A binder for this site on a PilZ domain-containing protein faced two chemical demands at once. The target's strands displayed nonpolar side chains, which are best shielded from water, beside polar side chains and backbone groups, which need hydrogen-bond partners if they are covered. The starting design was a three-helix minibinder of 72 residues. All complexes described here were modelled, and all binding outcomes were predicted from them rather than measured.

Target: MVKSNPLRKSPTPRDRSPRVKATFPVHAKGGAKGMTQDISATGMFLELDANHKPGSIISFWVELDTPGAKMKLVCEAEVVRVEQADGKIKLGTKIINQELQAITE

Starting binder: NPYQERIRANLRLITDRLEVVIEKTRGKDPKARRTYLIILSGAIENQLRKAEDPGAKRRLEARFERLMREAQ

The predicted pose of the binder on its target:
């Protein structure tokens, strides 16, 4: 065992996290709507009713289906790839900023 | 700075609420629990990148590492 590890650093590879398939509603600035396809700590794969180019910045929030109090994840992300299949647009994004917030009624 | 203290208090409240959800899904819905662990990890990582106080950074790093370990 290594003699000391003052606190474990981020998981290796350091910029990657596991991805989980999850479909949550997405609401984009400007009114476009969609769904997540998968999520990691640092990225999201989205289907969105709007076209974007790699390098563009999108702002959106994700509605979480948490039991009890409703929550949203408010995000700013860079589009890093665009996939188009069956007339649908999917965006690979790298999250720049994300904040968990309560949804007020 | 009272404004910054209010923002931090609200963030703790909201992240604590998600941790309660994570605990309540233990043994019932492992996919949902893992999903929420990953979402919370991202929110904590975001706070870590913004933290300036060394004590706060250490606490956030420890919390992030625990959450990522649990999400495996």
């Amino acid at each position: 065992m290594v003699k000391s590890n003052p606190l474990r650093k981020s998981p290796t590879p350091r910029d990657r996290s596991p991805r989980v398939k999850a479909t949550f509603p997405v609401h984009a600035k400007g009114g476009a709507k969609g769904m997540t396809q998968d999520i990691s700590a640092t990225g999201m794969f989205l289907e969105l009713d709007a076209n974007h180019k790699p390098g563009s910045i999108i702002s959106f929030w994700v509605e979480l289906d948490t039991p009890g109090a409703k929550m949203k994840l408010v995000c700013e992300a860079e589009v890093v790839r665009v996939e188009q299949a069956d007339g649908k647009i999917k965006l690979g994004t790298k999250i720049i900023n994300q904040e968990l917030q309560a949804i007020t009624e | 700075n009272p404004y910054q203290e209010r923002i931090r208090a609200n963030l703790r409240l909201i992240t604590d609420r998600l941790e309660v959800v994570i605990e309540k899904t233990r043994g019932k819905d492992p996919k949902a629990r893992r999903t929420y662990l990953i979402i919370l990890s991202g929110a904590i990582e975001n706070q870590l990148r913004k933290a300036e106080d060394p004590g706060a950074k250490r606490r956030l790093e420890a919390r992030f590492e625990r959450l990522m370990r649990e999400a495996q």

Helix 2 of the binder spanned both kinds of surface. Its T35, I38 and I39 lay against a patch that included target V20, F24 and L64, while its G42, N46, R49 and K50 formed hydrogen bonds along target I96 to Q98. Helix 1 covered target M71 and L100. Each trial was compared with the template, meaning the best design up to that point.

Trial 1 combined I38→K, A43→E, R49→E and R69→Q, and was predicted to bind far worse than the template. Binder I38 had nestled among target P18, V20, I39 and S40, and binder R49 had hydrogen-bonded to the backbone of target I96. The variant could not be placed reliably, so its contacts were unknown. Putting charges against nonpolar surface was a plausible cause, though no single replacement could be blamed.

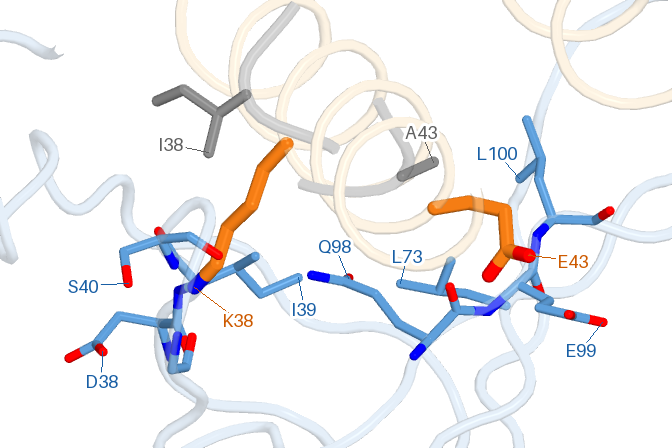
I38→K and A43→E are laid onto the template's pose near target I39, S40, Q98 and L100, with old side chains gray, new ones orange and target residues blue. The close-ups each come from a single predicted structure, whose polar contacts are dashed; the text counts only contacts that most of the models share.

In trial 2, V20→T left the modelled binder about as sticky toward the target as before. Neither valine nor the similarly shaped threonine made lasting contact with the target, so the new hydroxyl presumably had little to affect. The template was kept.

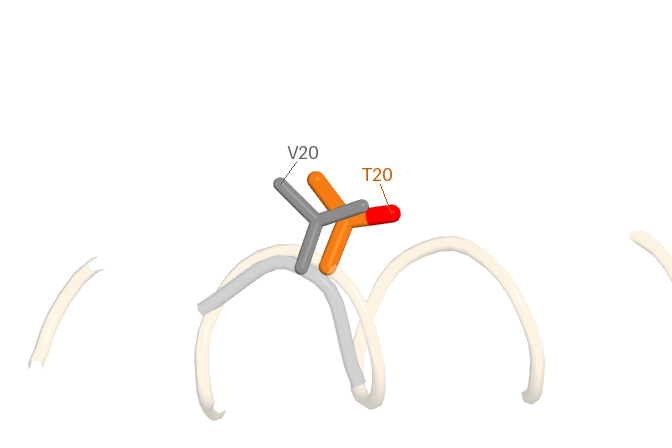
Binder V20→T is shown with no target residue close enough to draw.

Predicted affinity after I14→T, G42→I, N46→S and M68→K, in trial 3, stood far below that of the template. Binder N46 had hydrogen-bonded to target N97 and the Q98 backbone, whereas the shorter serine only grazed them. Binder T14 and I42 both touched more of the target than their predecessors, and binder K68 reached target P18 but no longer S17. The lost bonds or crowding at the former glycine may have outweighed the added contact.

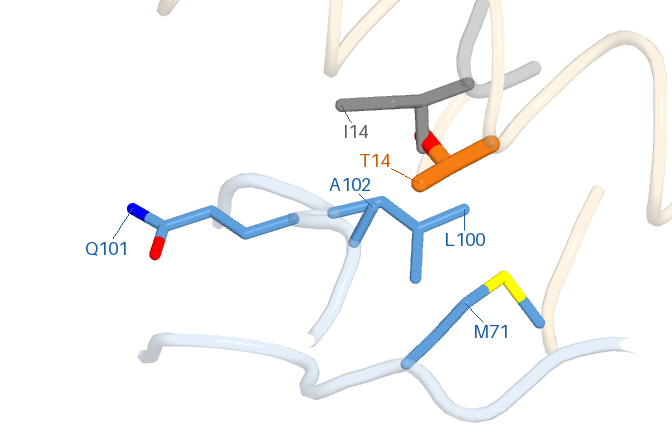
I14→T is shown with target M71, L100, Q101 and A102.

The I14→V, T35→L variant of trial 4 was expected to keep roughly the template's affinity. Binder V14 added contact with target M71 and A102, and binder L35 met target V20 and F24 just as threonine had. Both positions appeared to tolerate other side chains, but neither replacement was adopted.

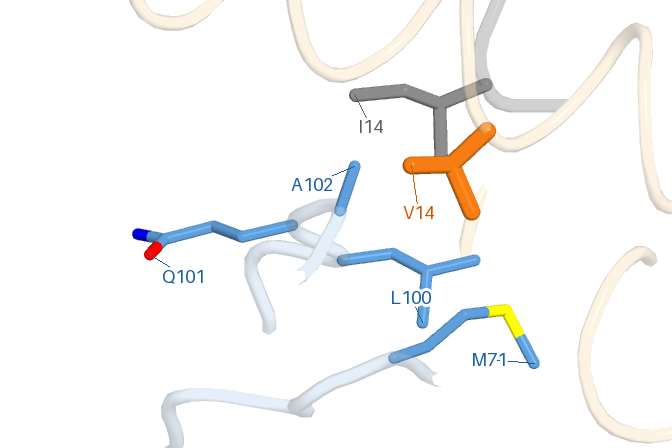
I14→V is shown beside target M71, L100, Q101 and A102.

With S41→Q and F64→L in trial 5, computed binding was essentially unaffected. The longer glutamine rested on target A41, which serine had only brushed, while binder position 64 had no persistent contact in either form. The extra reach apparently counted for little, and the template stayed.

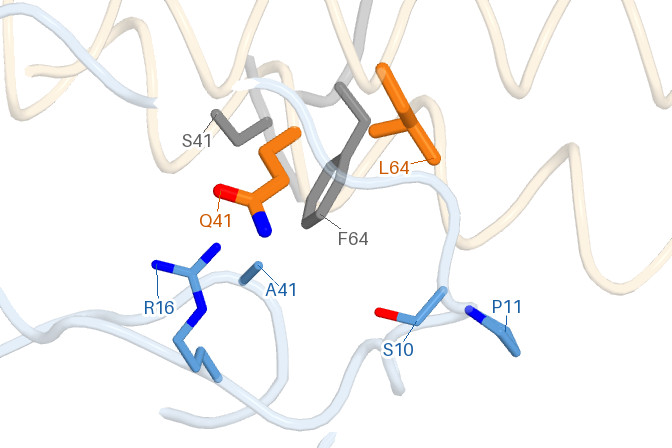
S41→Q and F64→L are shown with target S10, P11, R16 and A41.

Trial 6 made the single replacement I39→M, and its predicted binding was far worse than the template's. Both side chains lay against target F24 and L64, so the contacts alone did not explain the loss. Shape may have mattered: isoleucine is branched and compact, whereas methionine is long and gives up more freedom when buried.

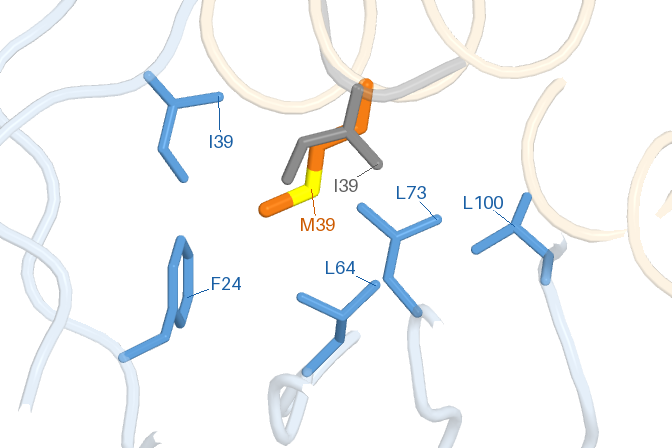
Binder I39→M is shown among target F24, I39, L64, L73 and L100.

In trial 7, I14→A, I22→V, A32→K and Y36→F together rendered the modelled binder stickier. Binder Y36 had hydrogen-bonded to target D65. Phenylalanine, lacking the hydroxyl, gave that up and lay against target F24 as well as T66. Binder A14 still met target L100 and Q101, and binder N10, L13 and A14 all gained contact with target A102. Binder positions 22 and 32 stayed clear of the interface. Aromatic packing or a closer approach of helix 1 could have helped, and all four replacements entered the template.

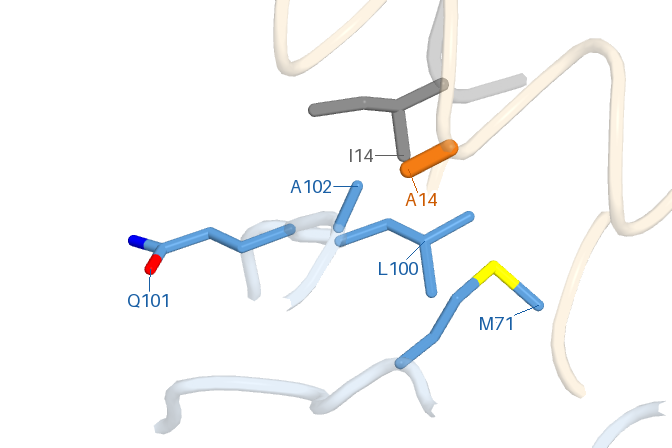
I14→A is shown with target M71, L100, Q101 and A102.

After Y3→E and L18→F in trial 8, predicted affinity stood above that of the template. In helix 1, L18 had touched target M71 and L100, and the larger ring extended to target L64 and T66 too. Binder position 3 made no lasting contact before or after. Fuller coverage of nonpolar surface was therefore the likelier explanation, although it was not tested separately. Both replacements were carried forward.

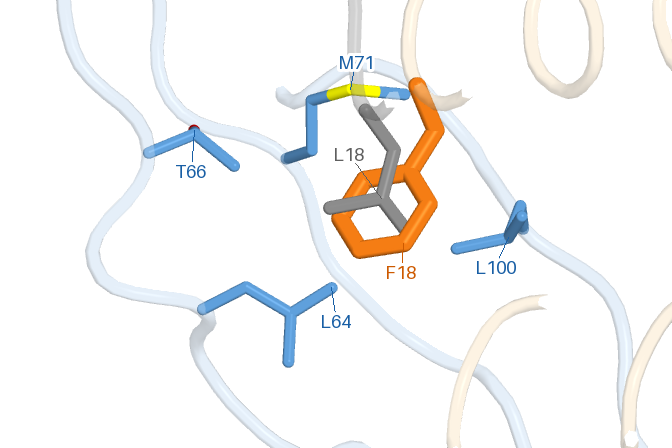
L18→F is shown with target L64, T66, M71 and L100.

The F18→M, K50→V, F64→Q, E65→D variant of trial 9 was expected to lose a great deal of affinity. Binder M18 fell short of target L64. Binder V50 could supply neither lysine's hydrogen bond to target N97 nor its salt bridge to target E99. In helix 3, D65 lost the salt bridge to target R8, and Q64 met target R14 instead of P13. Any of these changes may have contributed, and the variant was set aside.

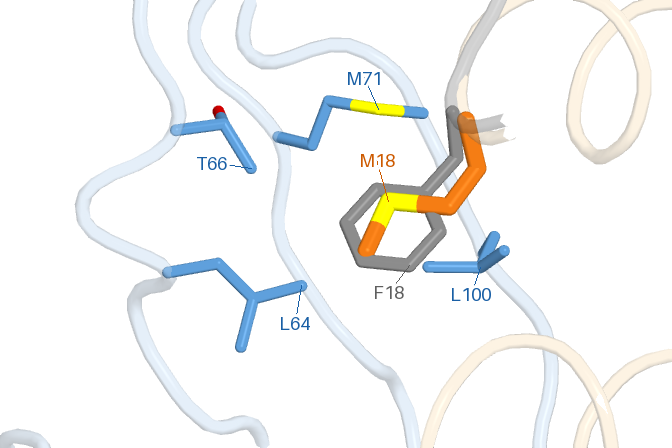
F18→M is shown beside target L64, T66, M71 and L100.

With A51→V in trial 10, computed binding improved. This binder loop position had no stable contact with the target as either residue, but the binder shifted its pose. Binder R6 gained a salt bridge and binder N10 a hydrogen bond, both to target E99, while binder F18 drew away from target L64. The benefit was probably indirect, arising from how the helices were presented. This variant became the template.

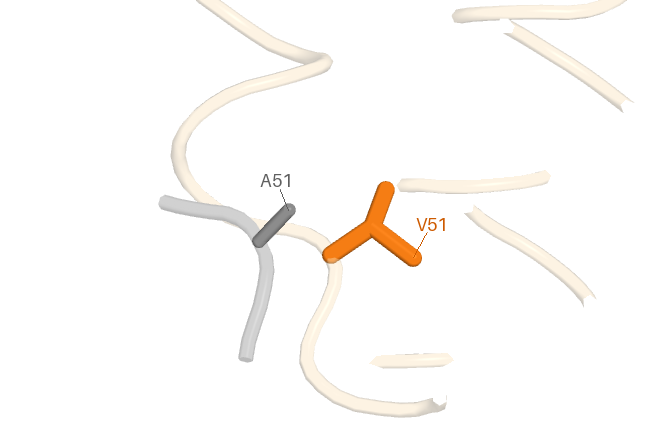
A51→V is shown with no target residue near enough to draw.

Trial 11 brought R17→Q, R34→Q, N46→L and Q47→Y, and was predicted to bind far worse than the template. Binder Q17 kept a hydrogen bond to the target P67 backbone, binder Q34 still touched target V20, and binder Y47 bonded to the backbone of target Q98 and L100. Binder L46, however, had no amide to bond with the backbone of target I96 and Q98, making it the leading suspect.

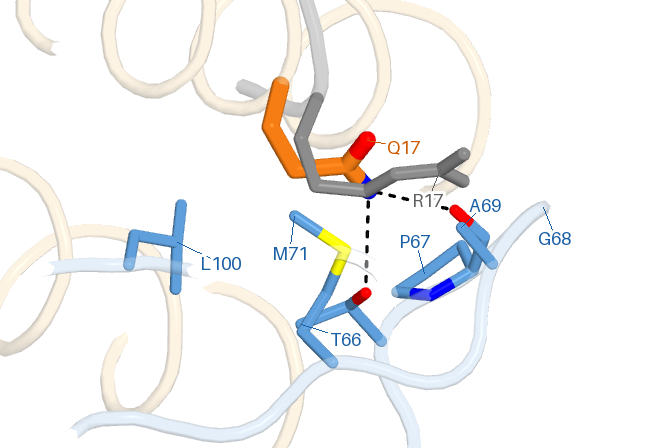
R17→Q is shown with target T66, P67, M71 and L100.

In trial 12, N10→T, L13→V, K24→R and Q47→S made the modelled binder neither appreciably more nor less sticky. Binder T10 lost the hydrogen bond to target E99, binder V13 only skimmed the surface, and binder R24 stayed on target P67. Binder S47 gave up bonds to target N97 and Q98, but binder N46 picked up one to that same N97, perhaps in compensation. The template was unchanged.

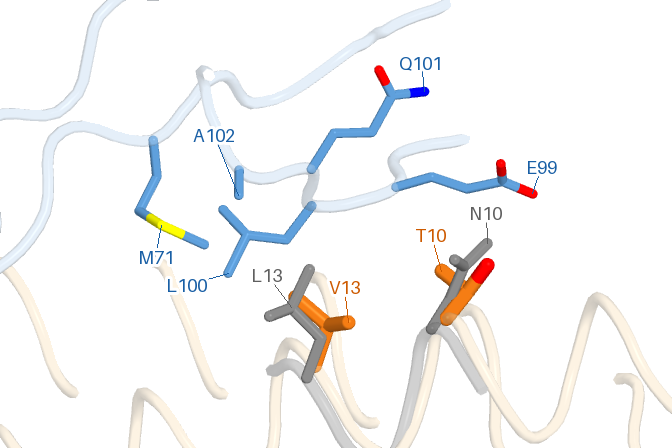
L13→V and N10→T are shown with target M71, E99, L100 and Q101.

Predicted affinity after Q47→L, in trial 13, fell below the template's. Glutamine had hydrogen-bonded to target N97 and the Q98 backbone, while leucine scarcely reached the latter residue. Serine had lost the same bonds without evident cost, albeit alongside other replacements. The penalty may thus have come partly from setting a nonpolar side chain beside polar groups.

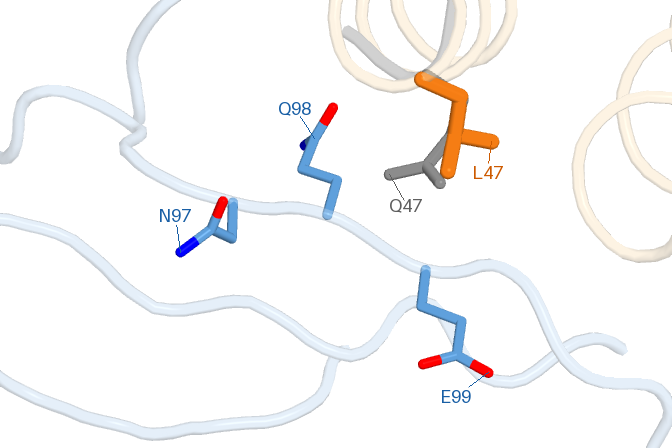
Q47→L is shown with target N97, Q98 and E99.

The L40→F, E45→D variant of trial 14 was expected to bind about as tightly as the template. Binder F40 kept leucine's contact with target L100 and added T66, while binder D45 lost a faint touch on target A41. Binder L13 and R17 shed contacts, possibly cancelling any gain, and neither replacement was retained.

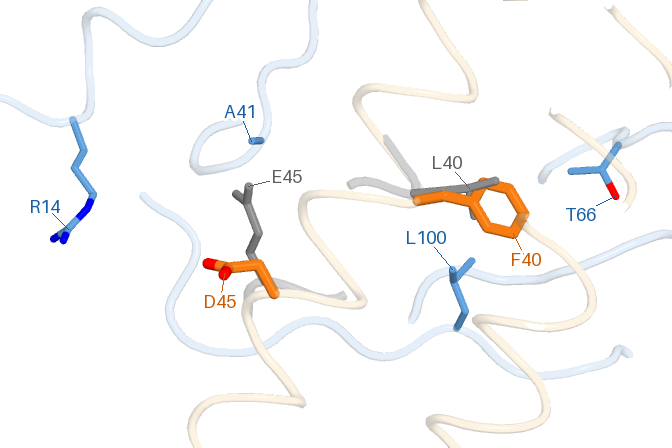
L40→F and E45→D are shown with target R14, A41, T66 and L100.

With R34→Q, A43→F, E45→M and N46→S in trial 15, computed binding suffered greatly. Binder F43 spread over target Q98, E99 and L100, while contacts at binder positions 34 and 45 changed little. Binder S46 lost the bonds to the target I96 and Q98 backbone. That loss, or the bulk of a ring in place of alanine, could have accounted for the result.

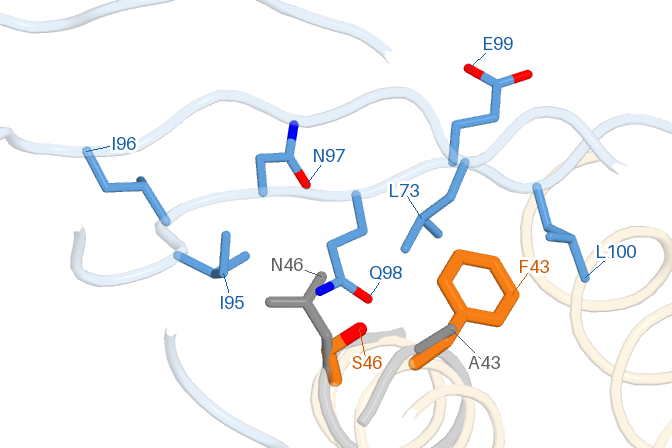
A43→F and N46→S are shown with target L73 and I95 through L100.

Trial 16 combined R6→N, N10→R, N46→L and K50→T, and was predicted to bind far worse than the template. The pose shifted, and the salt bridge to target E99 passed from binder position 6 to 10. Binder L46 lay along target I96 to Q98 without hydrogen bonding, and binder T50 no longer reached target N97. Covering this polar stretch seemed a poor substitute for bonding to it.

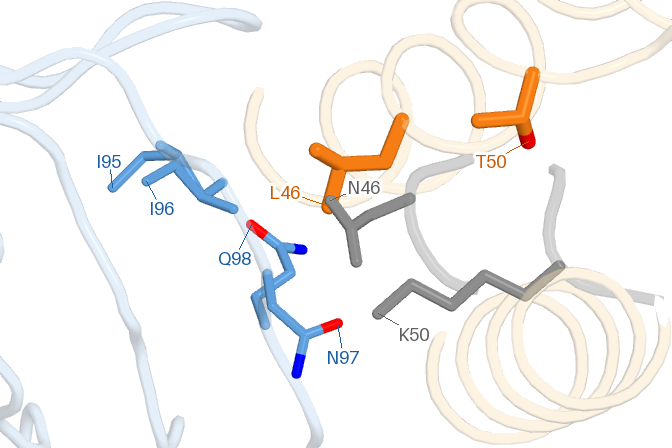
N46→L and K50→T are shown with target I95, I96, N97 and Q98.

The best design overall was that of trial 10, carrying Y3→E, I14→A, L18→F, I22→V, A32→K, Y36→F and A51→V. It was predicted to bind far better than the starting design, and its interface was modelled with confidence.

Final binder: NPEQERIRANLRLATDRFEVVVEKTRGKDPKKRRTFLIILSGAIENQLRKVEDPGAKRRLEARFERLMREAQ

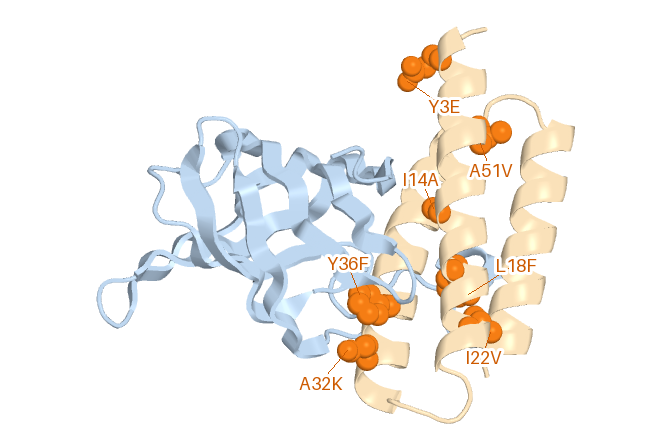
The final complex is shown with the target pale blue, the binder pale orange and side chains that differ from the start as orange spheres.

The predictions favored a binder whose helix 2 was nonpolar along one stretch and polar along the next. Against target F24 and L64 they preferred branched isoleucine to methionine at binder position 39, with F36 and I38 covering nearby surface. Along target I96 to Q98 they favored amides at binder N46 and Q47, supported by K50 and the backbone of G42. Every variant lacking binder N46 fared far worse, although none changed it alone.

On helix 1, the favored designs carried a small A14 near target L100 and an aromatic F18, though the ring's contacts faded once V51 in the loop had shifted the pose. Binder R6 and N10 then offered polar partners to target E99, and binder R17 bonded to the target P67 backbone. The predictions argued against leucine at binder position 47 and, less certainly because the replacements came in groups, against serine or leucine at 46, charge at 38 or 43, and bulk at 42 or 43.